Changing a minibinder against the PIN domain nuclease from Streptacidiphilus jiangxiensis, one variant at a time

The target is a PIN domain nuclease, a component of a toxin-antitoxin system, from Streptacidiphilus jiangxiensis.

Target sequence: MTSSSLRAVPDASAVLAFVFDEQGAHAVEQLLPVSAIGTDNLTEVLVRCHARGYQRTGQELAADLQALGLQVVNGTTADQAARAAELVHLSKLEKDKHNGRTLARGDGQALALAERLGLPVVTGDTLWTELQHLVQVQIALFR

Starting binder, 65 residues: MTAREILEELLYELRLAGLDGENKEFWREILEDVEELFGDDEDSSAFREYFEDRRKILDRIREER

Every structure and every verdict on binding below was computed, and none was measured in a lab.

Introducing L10A into the starting binder was predicted to increase its affinity for the target. L10 sat in the binder's first helix and lay against the target's A27. A10 had no lasting contact of its own, while the binder's L19, in the loop after that helix, picked up the target's F142. Perhaps the leucine was bulkier than this spot needed, though the contacts alone don't settle it. L10A was kept, and this variant became the best design so far.

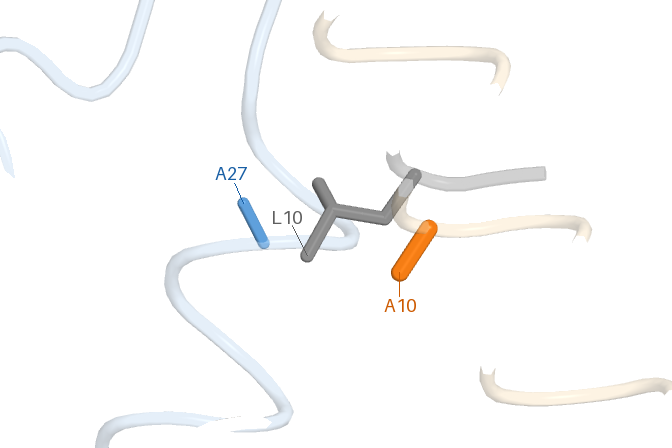
Close-up of L10A, with the old side chain in gray, the new one in orange and the target's A27 in blue. Each close-up shows one of several predicted models, with close polar atoms joined by dashes; the text counts only contacts that most of the models share.

Engagement of the target by the L31S, I61P, E64L variant was predicted to wane sharply. In the best design so far, L31 in the second helix rested on the target's Q30. I61 in the third helix sat among the target's F18, V19, L61 and D64, and its backbone hydrogen-bonded to Y54. E64 only grazed Q55. The model couldn't place this variant reliably, so its new contacts can't be read. Proline tends to disrupt helices, which may have hurt, but the three changes can't be separated here. None was kept.

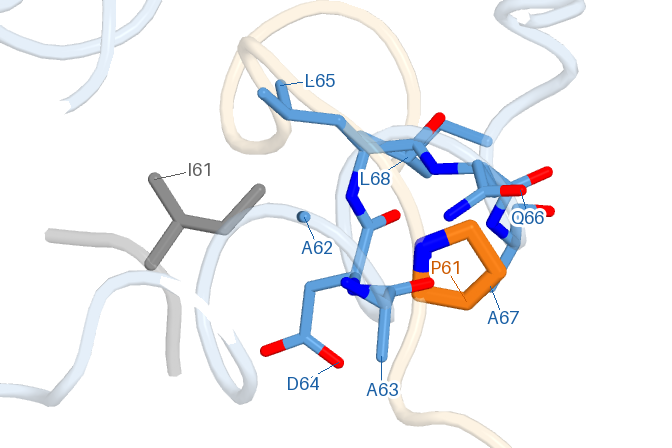
Close-up of I61P, laid onto the earlier design's pose, near the target's D64, L65 and L68.

The I61T variant was thought to leave the binder less able to bind the target. This was a single change at the position just described, where isoleucine filled a mostly greasy pocket lined by the target's F18, V19 and L61. Threonine is smaller and more polar, which probably suited those neighbors less well. Again the modelled placement was too uncertain to say which contacts survived. The best design so far kept I61.

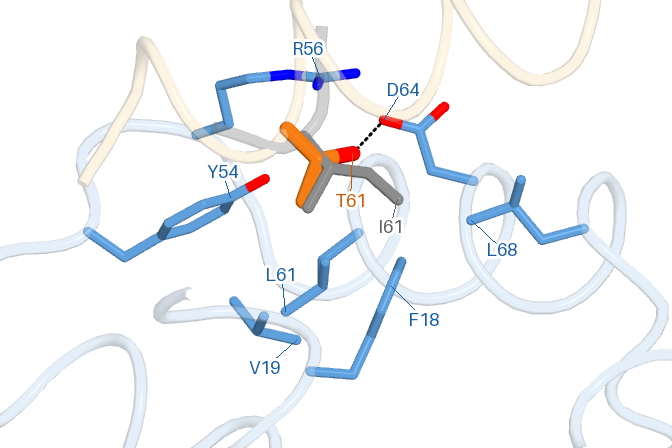
Close-up of I61T, with the target's F18, V19, Y54, L61 and D64 among the residues drawn.

With W27F and R54L made together, binding to the target was expected to be much poorer. W27, in the second helix, packed against the target's A27, L31, V122 and F142, and its side chain hydrogen-bonded to the backbone of L141. R54, in the third helix, packed on L68 and hydrogen-bonded to the backbone of E29 and L68. Both replacements lack a side chain that can hydrogen-bond, a likely cost, but no trustworthy pose came out and the pair can't be untangled. Neither change was carried forward.

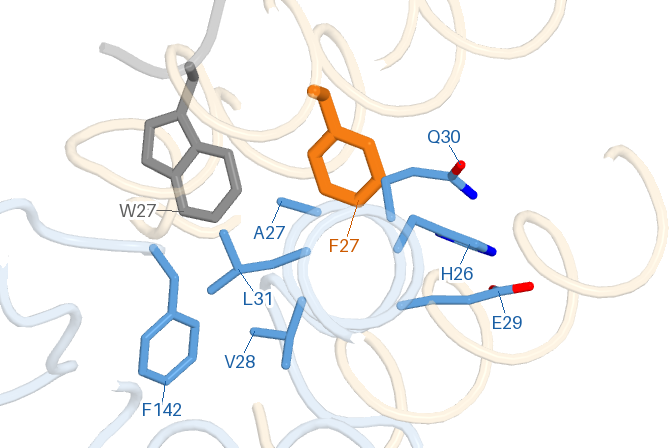
Close-up of W27F, laid onto the earlier design's pose, with the target's A27, L31 and F142 among the residues drawn.

Introducing R60E and R62P into the binder was predicted to decrease its affinity for the target. Both arginines sat in the third helix. R60 formed a salt bridge with the target's D64, despite lying close to the like-charged R56. R62 formed one with D21 and also hydrogen-bonded to the backbone of F18. The two changes removed positive charge facing acidic target residues, which probably hurt. The new pose was unreliable, and the effect can't be split between them. Both arginines stayed.

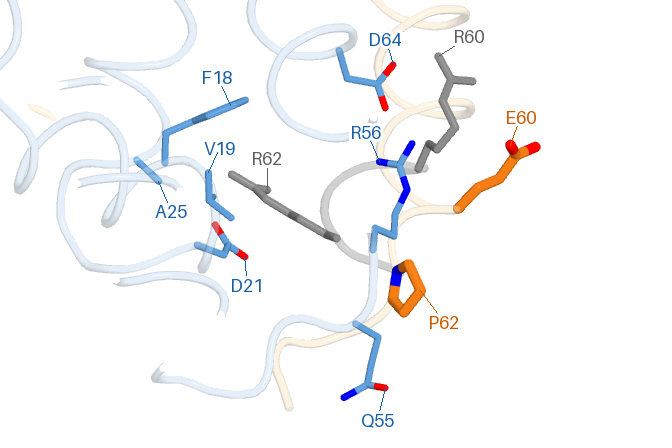
Close-up of R62P and R60E, laid onto the earlier design's pose, with the target's F18, D21, R56 and D64 among the residues drawn.

Engagement of the target by the F26W, I57V variant was predicted to wane. F26, in the second helix, packed against the target's A8, P120, V122 and A140. I57, in the third, packed against D64, A67 and L68. One change made a side chain larger and the other made one smaller, so either could have upset the fit. With no dependable pose for the variant, the contacts can't say which did. The best design so far was unchanged.

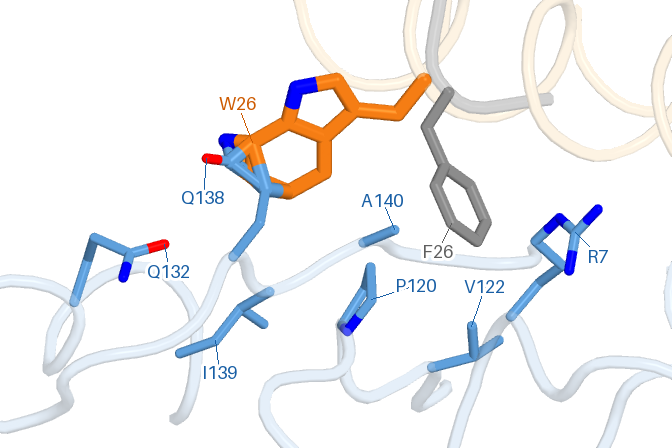
Close-up of F26W, with the target's P120, V122, Q138 and A140 among the residues drawn.

The I6V, V34Q variant was thought to leave the binder far better able to bind the target. I6, in the first helix, had packed on the target's Q30, whereas V6 only brushed H26, E29 and Q30. At position 34, in the second helix, valine had merely skimmed Q30, and glutamine now packed on it. Elsewhere, A10 reached H26, E13 hydrogen-bonded to the backbone of A27, and R55 formed a salt bridge with E29. In exchange, L19 lost F142 and R143, and R54 lost its bond to the backbone of E29. A polar side chain plausibly suited the polar Q30, but the credit can't be divided. Both changes were kept, giving a new best design so far.

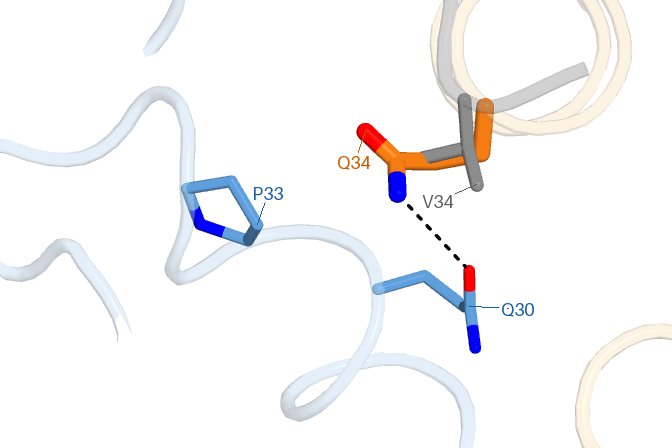
Close-up of V34Q beside the target's Q30 and P33.

With A17N and E29S made, binding to the target was expected to be poorer. A17, at the end of the first helix, had packed on the target's R143, while N17 turned to Q23, packing on it and hydrogen-bonding to it. E29, in the second helix, had a salt bridge with R7, and S29 offered only a hydrogen bond. Contacts from E9 to H26, E13 to the backbone of A27 and Y50 to M1 also went. Losing the charge opposite R7 probably mattered, though A17N may have contributed. Neither change was kept.

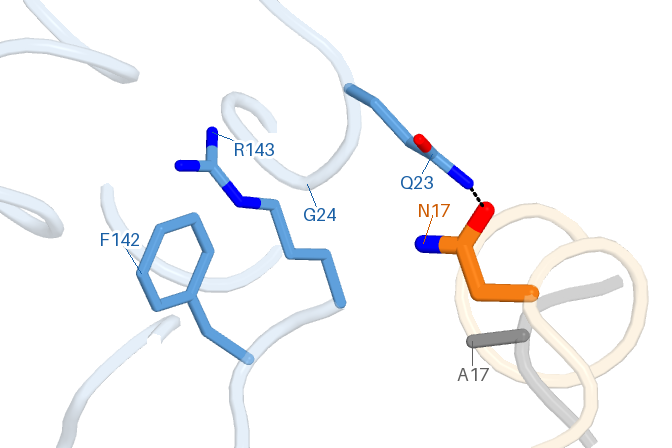
Close-up of A17N, with the target's Q23, G24, F142 and R143.

Introducing L7W and G18V into the binder was predicted to decrease its affinity for the target sharply. L7, in the first helix, had only grazed the target's Q30, and W7 held no steady contact at all. G18, in the loop after that helix, had touched nothing consistently, and V18 came just within reach of A27 and F142. L14 gained Q30, but E9 and A10 both lost H26, and E13 lost G24. The losses fit the verdict without showing which change caused them. The best design so far stood.

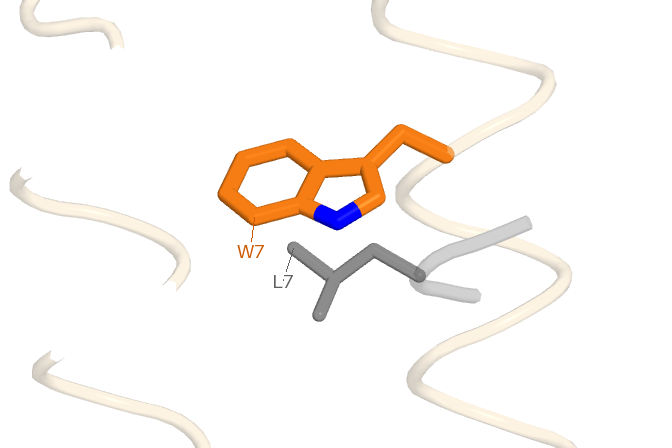
Close-up of L7W, with the old binder laid onto the new pose and no target residue close enough to be drawn.

Engagement of the target by the L14I, L37K variant was predicted to wane. L14, in the first helix, packed on the target's A27, and I14 did the same. L37, in the second helix, packed on M1, but K37 had no lasting contact. Putting a charged side chain where a greasy one had met methionine is the likelier fault, although L14I can't be cleared. Both leucines remained.

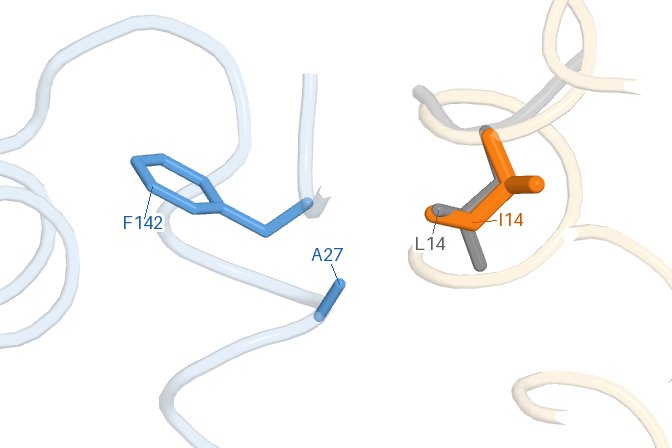
Close-up of L14I, with the target's A27 and F142.

The G18V variant was thought to leave the binder far less able to bind the target. Here the loop change was tested by itself. Neither glycine nor valine made a steady contact, yet in the first helix A10 lost H26 and E13 lost its hydrogen bonds to the backbone of H26 and A27. The harm therefore looks indirect: glycine is the most flexible residue, and the loop may have needed that. G18 was retained.

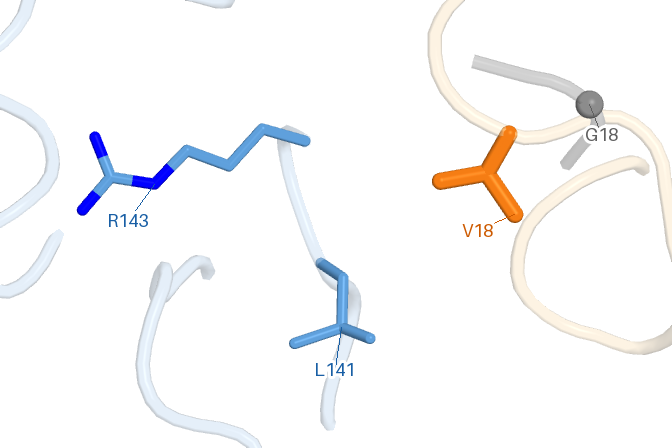
Close-up of G18V, with the old binder laid onto the new pose and the target's L141 and R143 drawn.

With F26W and Q34M made, binding to the target was expected to be much poorer. W26 kept the target's A8, P120, V122 and A140 and added Q138, but gave up L31. M34 left Q30 for P33 and V34. V6 gained Q30, E9 hydrogen-bonded to H26, and E13 swapped the backbone of A27 for that of G24. The backbone bond from E22 to Q138 disappeared, as did I30's packing on L31. Gains and losses nearly balance, so these contacts don't explain so large a predicted drop. F26 and Q34 stayed.

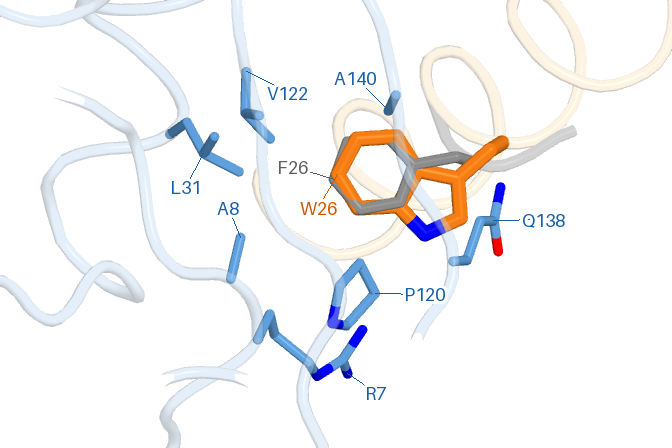
Close-up of F26W, with the target's A8, L31, P120, V122, Q138 and A140 among the residues drawn.

Introducing L7W, E22A and W27M into the binder was predicted to decrease its affinity for the target greatly. W7 still only skimmed the target's Q30. A22, at the start of the second helix, lacked the backbone bond to Q138 that E22 had made. M27 held on to L31 alone, losing A27, V122, F142 and the hydrogen bond to the backbone of L141. R54 gained the backbone of E29, but E9 and A10 lost H26, and E13 lost the backbone of A27. Replacing a large aromatic residue with methionine was probably costly, though the three came together. All were dropped.

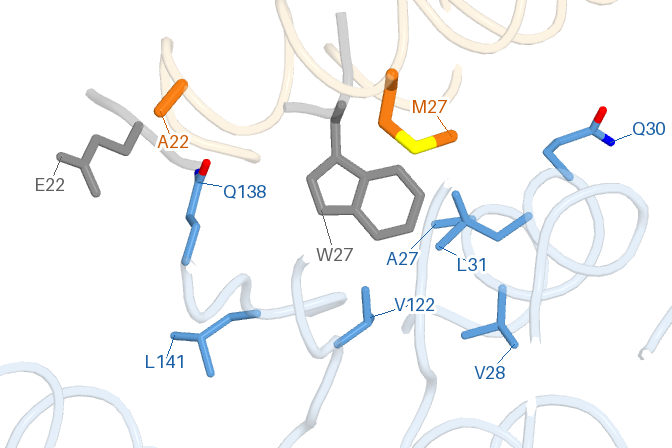
Close-up of W27M and E22A, with the target's A27, L31, V122, Q138 and L141 among the residues drawn.

Engagement of the target by the E29S, I30V, R62Q variant was predicted to wane. S29 again replaced a salt bridge to the target's R7 with a hydrogen bond. V30, beside it in the second helix, kept L31 but lost R7. Q62 kept the backbone of F18 and its packing on D21, without the salt bridge. E64 gained Y54. Two salt bridges were lost, a reasonable explanation, but the share of each change is unknown. The best design so far was left as it was.

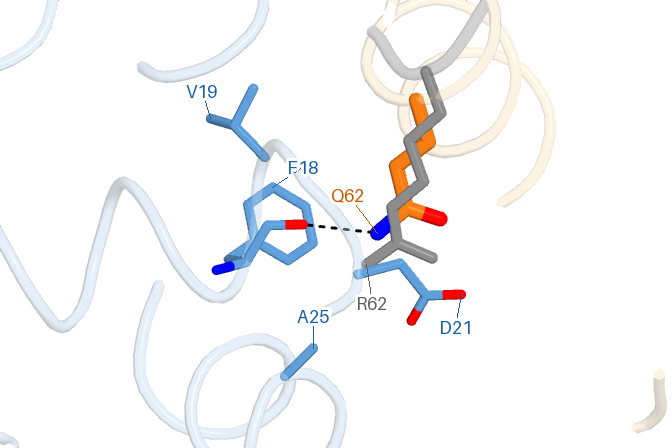
Close-up of R62Q, with the target's F18, V19, D21 and A25.

The W27F variant was thought to leave the binder far less able to bind the target. This tested position 27 alone. F27 still packed on the target's A27, L31 and F142, but lost V122 and the hydrogen bond to the backbone of L141. L19 gained F142 and R143, and Q34 bonded to the backbone of Q30. Meanwhile E13 lost its bond to H26, E22 its backbone bond to Q138, and F26 its contact with A8. Phenylalanine is aromatic but smaller and can't make tryptophan's hydrogen bond, which probably explains much of the drop. W27 was kept.

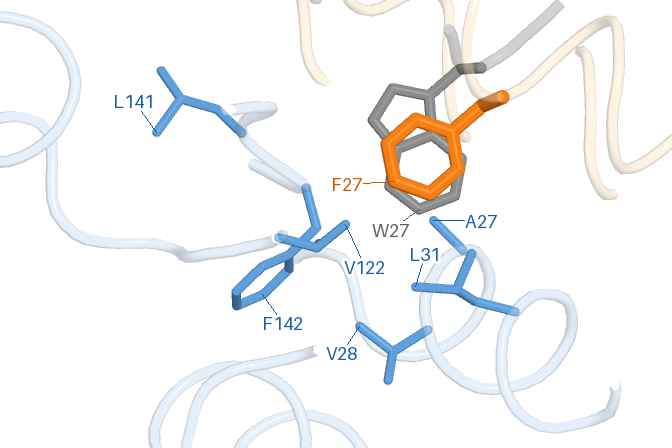
Close-up of W27F, with the target's A27, L31, V122, L141 and F142 among the residues drawn.

With L7W, E9I and N23S made, binding to the target was expected to be better. W7 now packed on the target's Q30, which L7 had only grazed. I9 still packed on H26, as E9 had. S23, at the start of the second helix, kept both the packing on A140 and the hydrogen bond to the backbone of L141. L14 gained F142 and L19 gained R143, while W27 lost V122, Q34 lost Q30 and Y50 lost M1. The broader contact from W7 may have helped, but no single change can be credited. All three were carried forward.

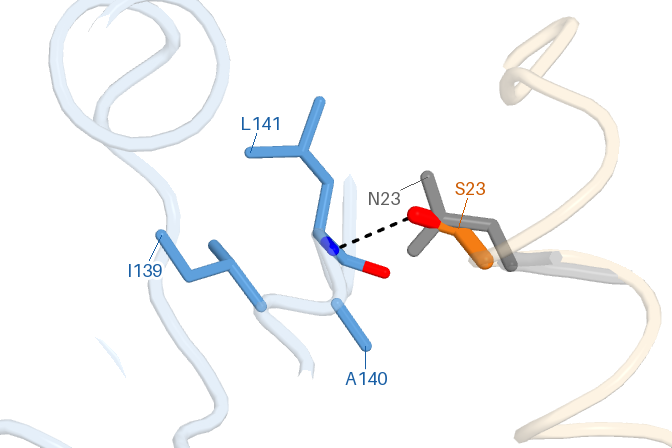
Close-up of N23S, with the target's I139, A140 and L141.

That last variant was the overall best, predicted to bind far better than the starting design. It carries I6V, L7W, E9I, L10A, N23S and V34Q.

Final binder: MTAREVWEIALYELRLAGLDGESKEFWREILEDQEELFGDDEDSSAFREYFEDRRKILDRIREER

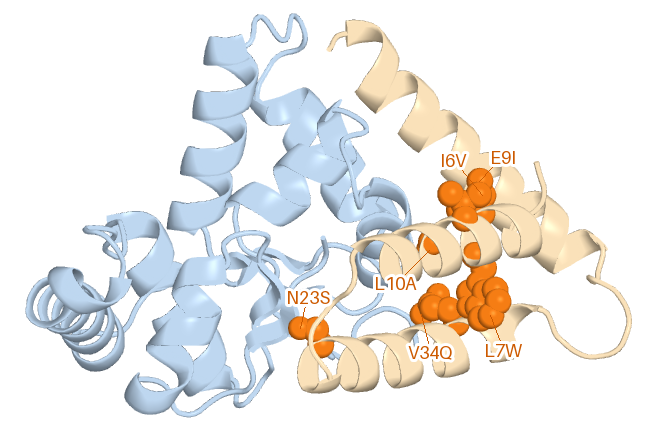
The whole final complex, with the target in pale blue, the binder in pale orange and the side chains that differ from the start as orange spheres.

What does this target want from a binder? The predictions favor a large aromatic anchor at W27, against the target's A27, L31 and F142 and the backbone of L141. Phenylalanine alone there was already much poorer. They favor a greasy I61 among F18, V19 and L61, since threonine alone was worse. F26 fills the patch around P120, V122 and A140, and tryptophan did poorly there twice, though always with another change.

Charge matters around the rim. E29 and D33 face the target's R7, while R60 and R62 face D64 and D21. Variants that weakened these pairings fared worse, but always in combination, and D33 was never changed. Keep G18 too: valine was harmful even alone, without any direct contact to blame.

The first helix looks more tolerant. Alanine at position 10 was favored by itself, whereas V6, W7 and I9 were favored only in company, and W7 also appeared in two poor variants beside other changes. S23 kept N23's contacts. Q34 came in with a better variant, but its contact with Q30 was gone in the final design, so its value is less certain. Above all, the predictions advise against trimming W27, putting polar side chains or proline at 61, or stiffening the loop at 18.